Side-chain changes in a nanobody against RIN2

This site on human Ras and Rab interactor 2 (RIN2) posed a mixed chemical problem. Its strands, helix and loops placed hydrophobic side chains close to amides and carboxylates, so a binder had to cover nonpolar surface while compensating polar groups for the water they lost.

Target sequence: FQNYLRVAFQEVNSGCTGKTLLVRPYITTEDVCQICAEKFKVGDPEEYSLFLFVDETWQQLAEDTYPQKIKAELHSRPQPHIFHFVYKRIKN

Starting nanobody: QLQLQESGPGLVKPSETLSLTCTVSGGSISSKTYFWGWIRQPPGKGLEWIGNIYYTGHTDYNPSLKDRVTISVDTSKNQFSLKLSSVTAADTAVYYCARHKGFVMGRIPEFDYRGQGTLVTVSS

The two are predicted to dock like this:
Amino acid sequence: FQNYLRVAFQEVNSGCTGKTLLVRPYITTEDVCQICAEKFKVGDPEEYSLFLFVDETWQQLAEDTYPQKIKAELHSRPQPHIFHFVYKRIKN
Amino acid sequence: QLQLQESGPGLVKPSETLSLTCTVSGGSISSKTYFWGWIRQPPGKGLEWIGNIYYTGHTDYNPSLKDRVTISVDTSKNQFSLKLSSVTAADTAVYYCARHKGFVMGRIPEFDYRGQGTLVTVSS
């Protein structure tokens, strides 16, 4: 099991910060977003989502997905992948 | 059984807007699990991802098409749509609507359901 998830927080008017979250292995993206809203103190959490940045592209993660499973799948690939989970505004 | 059906004009004049609708039946478009997308295949070429929409209204577009593409969702009608403006002959293709997983590795999205496709020809 993976009990940690590194999440970067990206905001339009500030630099990017990151936190390592202690999470259950089967945490959903929706639950990660709730934790991030609290940890990064956002006032409008409905305007944010968790994104994956991989291979120079962004994609929004659907609420009923599992970031720890995604991380494991990316690590299991034969080619190395540099990736980041990023909590950021949906409309940027 | 989930089904996706494309509808819209098969012939569009250059400089006009291509407009298609995808009707979803056998399941709800309001899903926390899936995104709803448009792909196309020009004659003799591979599949090209156009963009996708989440049921909340968030869109993501192929950067090469971003300036001309609008995808929208109408959850009350269980439908989503594509508008591609300022079309040219290069936009002639078979267009498919599709459902895909909420995670894709920077490539054409992995689809588990796709419509039969509709040919749109851009011609004077």

All structures and binding effects here were computed, and experiments might show something different. Residues are numbered sequentially along each chain, without an antibody numbering scheme. Each mutant was compared with the baseline, the best design up to that point.

1. His58→Ser in CDR2 left predicted binding about the same, and the baseline stood. Histidine had packed against target Phe51, Gln60 and Ile90, hydrogen-bonding to Gln60 and the Ile90 backbone. Serine kept only the Gln60 bond and the Ile90 packing, which suggested that the ring was dispensable.

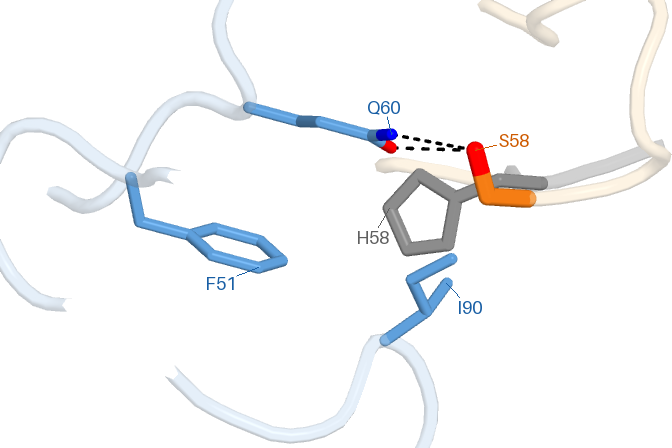
His58→Ser beside target Phe51, Gln60 and Ile90, with the old side chain gray, the new one orange and target residues blue. Throughout, dashed lines are the polar contacts of just the one model drawn; the text follows the consensus of the predictions, so the two can differ.

2. Phe35→His + Phe103→Asn was predicted to impair binding and was dropped. Phe35 in CDR1 had rested on target Gln60, Leu61 and Ala62, and Phe103 in CDR3 on Leu52, Gln59, Leu61, Ile70 and Leu74. The mutant could not be placed reliably. Lost hydrophobic packing was a plausible cause, though neither change was tested alone.

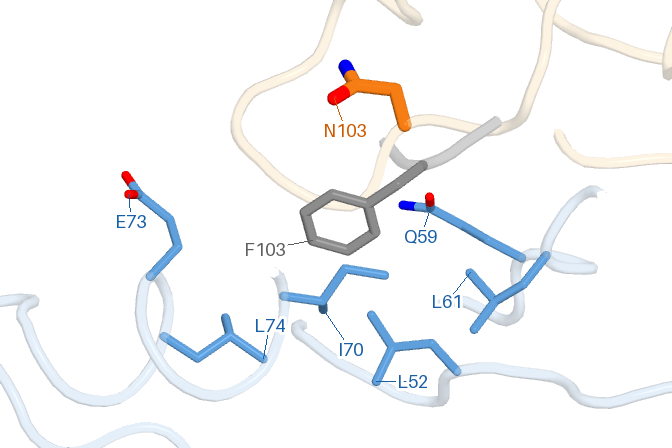
Phe103→Asn with target Leu52, Gln59, Leu61, Ile70, Glu73 and Leu74.

3. Phe35→Tyr + His58→Asn was superior by the score and became the baseline. Tyr35 stayed against target Ala62 and added hydrogen bonds to the Gln60 and Ala62 backbones, presumably through its hydroxyl. Asn58 lay against target Phe51 and Gln60, lacking histidine's hydrogen bonds in this model. Among other shifts, binder Thr56 gained a bond to target Gln60, and binder Lys32 lost its salt bridge to target Glu30. The new backbone bonds may have driven the gain, but the two changes could not be separated.

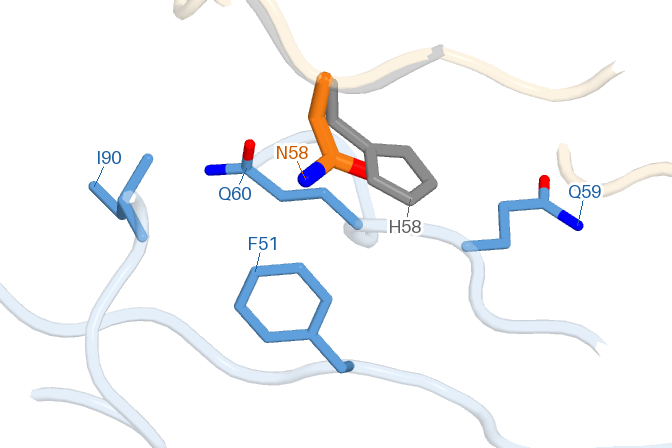
His58→Asn with target Phe51, Gln59, Gln60 and Ile90, the old binder superposed on the new pose.

4. Lys32→Tyr + Gly106→Lys was far less likely to bind, by the model, and was rejected. Lys32 in CDR1 had packed against target Glu63 and shared a main-chain hydrogen bond with it, while Gly106 in CDR3 had made no consistent contact. With no dependable pose for the mutant, either change could have been responsible.

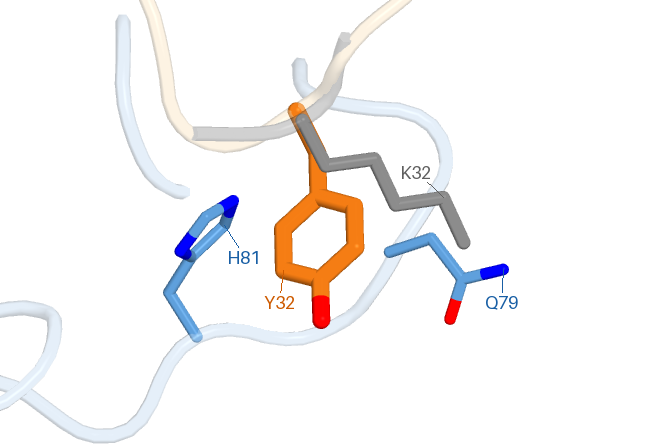
Lys32→Tyr with target Gln79 and His81, the old binder superposed on the new pose.

5. Lys32→Gln was predicted to destabilize the complex severely, so lysine stayed. The pose was again uncertain. Glutamine could in principle have made the same main-chain bond, so the loss pointed to a need for positive charge near target Glu63 and Asp64.

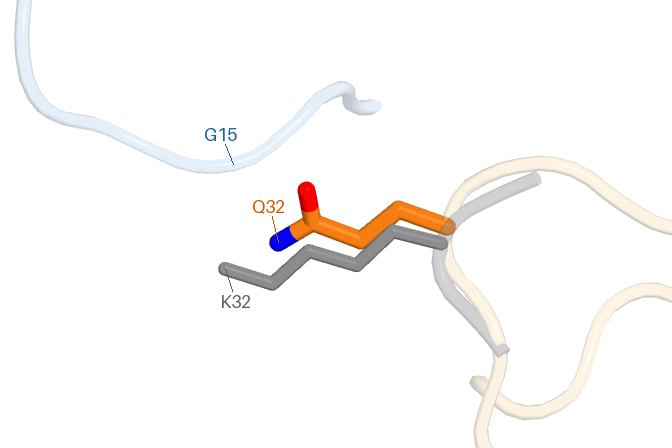
Lys32→Gln with target Gly15, the old binder superposed on the new pose.

6. Val104→Tyr in CDR3 scored about level with the baseline and was not kept. The backbone hydrogen bond to target Gln59 survived, and the ring added packing against that residue to no evident benefit. This position appeared to work mainly through its backbone.

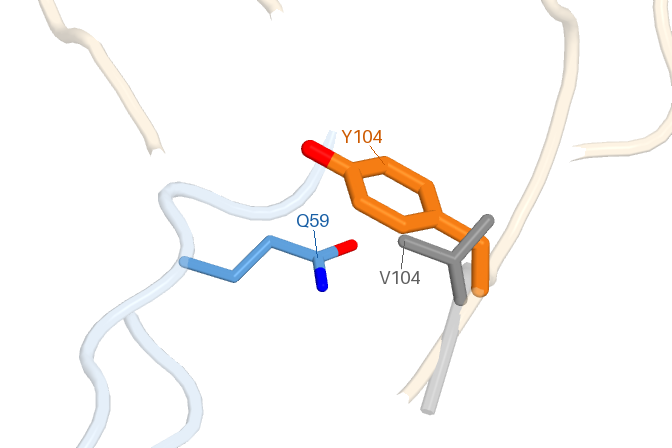
Val104→Tyr beside target Gln59.

7. Thr56→Asn in CDR2 was far inferior by the score and was discarded. Threonine had hydrogen-bonded to target Gln60 and packed against both Gln60 and Ile90, whereas the mutant had no well-defined placement. Asparagine can also form hydrogen bonds, so threonine's branched shape and methyl group probably mattered.

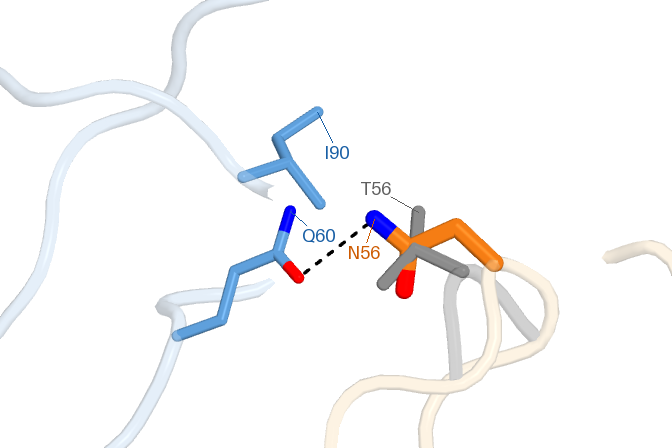
Thr56→Asn with target Gln60 and Ile90.

8. Lys32→Arg + Met105→Tyr was predicted to improve binding, and both changes were carried forward. Arg32 preserved lysine's contacts with target Glu63 and added a salt bridge to it. In CDR3, Met105 had touched target Val54, Leu74 and His81. Tyrosine extended that packing to Asp55 and Arg77, hydrogen-bonded to Asp55 and His81, and made a backbone hydrogen bond with Arg77. A ring with a polar tip seemed well suited to this mixed patch, although either change could have supplied the gain. Nearby, target Asp64 gained a salt bridge to binder Lys101 and lost a hydrogen bond to binder Thr33.

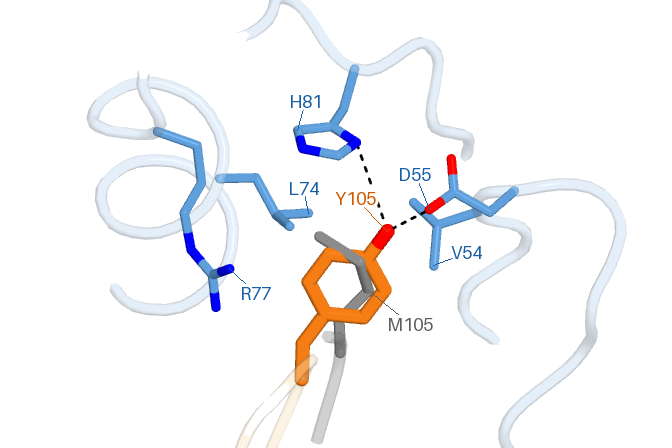
Met105→Tyr with target Val54, Asp55, Leu74, Arg77 and His81.

9. Asp60→Thr in CDR2 was about as likely to bind as the baseline, by the model, and was set aside. It exchanged a hydrogen bond to target Gln59 for packing there and a bond to the target Trp58 backbone. Binder Asn58 lost the hydrogen bonds it had by then formed with target Gln60 and Ile90, while binder Thr33 and Tyr55 gained bonds to the acidic loop. These effects may have cancelled.

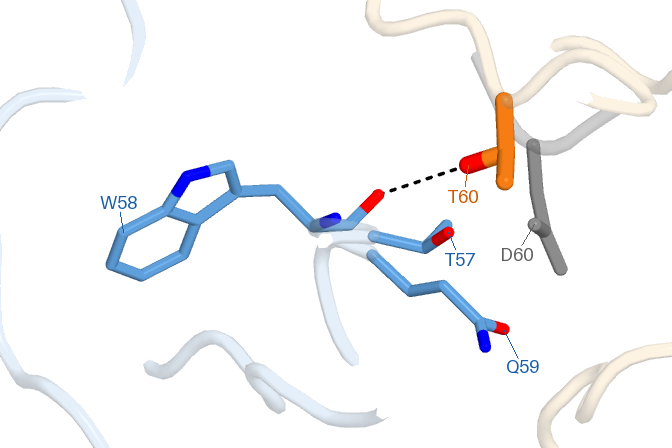
Asp60→Thr with target Thr57, Trp58 and Gln59.

10. Thr33→His in CDR1 was predicted to destabilize the complex, and threonine was retained. Both side chains leaned on target Asp64. Binder Lys101 gained packing there and binder Phe103 lost contact with target Gln59, but these shifts did not clearly explain the result.

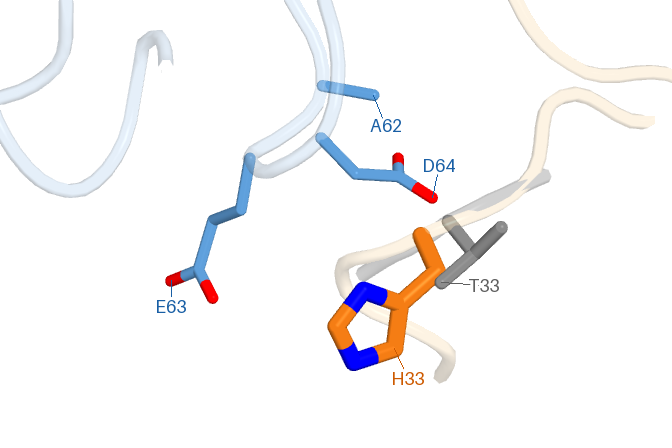
Thr33→His with target Ala62, Glu63 and Asp64.

11. Asp60→Tyr was predicted to stabilize the complex and entered the baseline. The ring lay against target Thr57 and Gln59, replacing aspartate's hydrogen bond to Gln59. The gain came despite a lost salt bridge between binder Arg107 and target Glu73. Since removing the charge with threonine had made little difference, broader coverage of the strand was the likelier explanation.

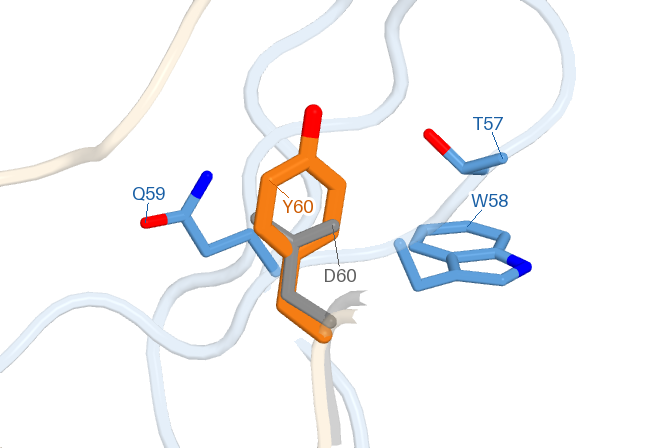
Asp60→Tyr with target Thr57, Trp58 and Gln59.

12. Arg32→Asn + Tyr105→Lys greatly impaired predicted binding and was not adopted. It removed both the charge that had paired with target Glu63 and the ring that had covered the patch around target Val54 and Leu74, and no trustworthy pose emerged. Lysine might also have been repelled by target Arg77, but each change's share was unknown.

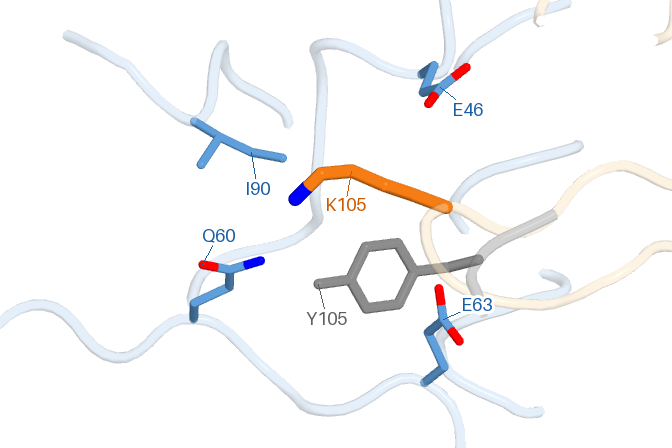
Tyr105→Lys with target Glu46, Gln60, Glu63 and Ile90, the old binder superposed on the new pose.

13. Gly102→Ser in CDR3 was inferior by the score, so glycine remained. Glycine had only grazed target Gln59 and Thr65, and serine found no lasting partner. Binder Arg107 regained its salt bridge, while binder Asn58 lost its bond to the target Ile90 backbone. The contacts gave no clear cause, though the loop may have needed glycine's conformational freedom.

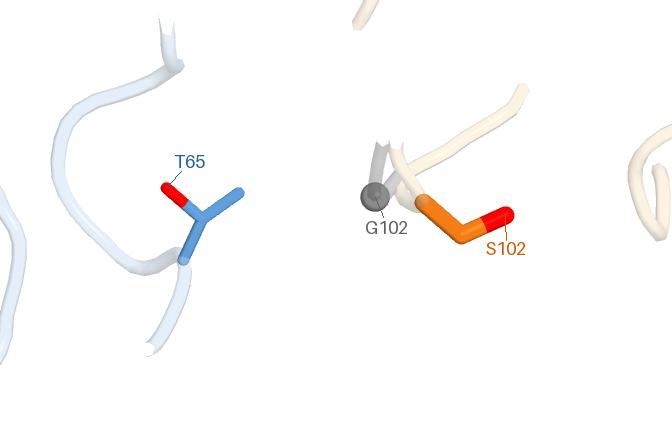
Gly102→Ser with target Thr65.

14. Tyr60→Leu made no appreciable difference to predicted binding, and the baseline kept tyrosine. Leucine held the packing on target Gln59 but not on Thr57. Binder Asn58 traded several contacts for a bond to the target Gln60 backbone, and the binder's Arg107 salt bridge returned. A sizeable hydrophobic group seemed sufficient at position 60, whether aromatic or not.

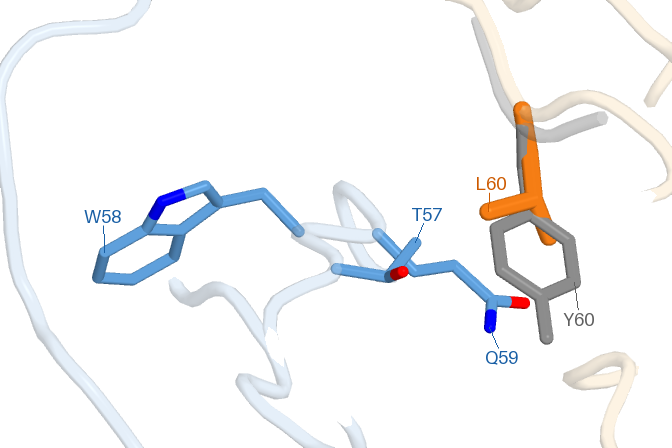
Tyr60→Leu with target Thr57, Trp58 and Gln59.

The best design was mutant 11, which carried Lys32→Arg + Phe35→Tyr + His58→Asn + Asp60→Tyr + Met105→Tyr. It was far superior to the start by the score, and its interface was modelled with confidence.

Final sequence: QLQLQESGPGLVKPSETLSLTCTVSGGSISSRTYYWGWIRQPPGKGLEWIGNIYYTGNTYYNPSLKDRVTISVDTSKNQFSLKLSSVTAADTAVYYCARHKGFVYGRIPEFDYRGQGTLVTVSS

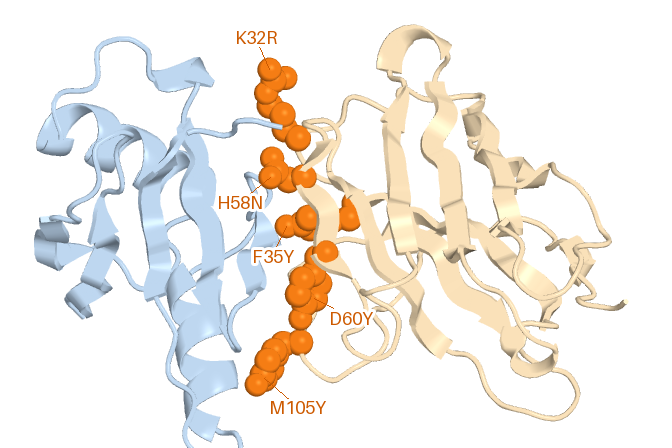
The whole final complex, with the target pale blue, the binder pale orange and side chains that differ from the start as orange spheres.

In CDR1, the predictions favored a positive side chain at binder position 32 facing target Glu63, threonine over histidine at 33, and tyrosine at 35 bonding to the target backbone. In CDR2 they favored threonine at 56 against target Gln60 and Ile90, and a bulky uncharged residue at 60 over target Gln59. In CDR3 they favored glycine at 102, phenylalanine at 103 against target Leu52 and Ile70, and tyrosine at 105 reaching target Asp55 and His81. The preferences at 35, 103 and 105 rested on paired changes, while 58 and 104 tolerated substitution. The changes most clearly to avoid were loss of the charge at 32 and asparagine at 56, with more tentative evidence against replacing the hydrophobic rings with small polar or charged groups.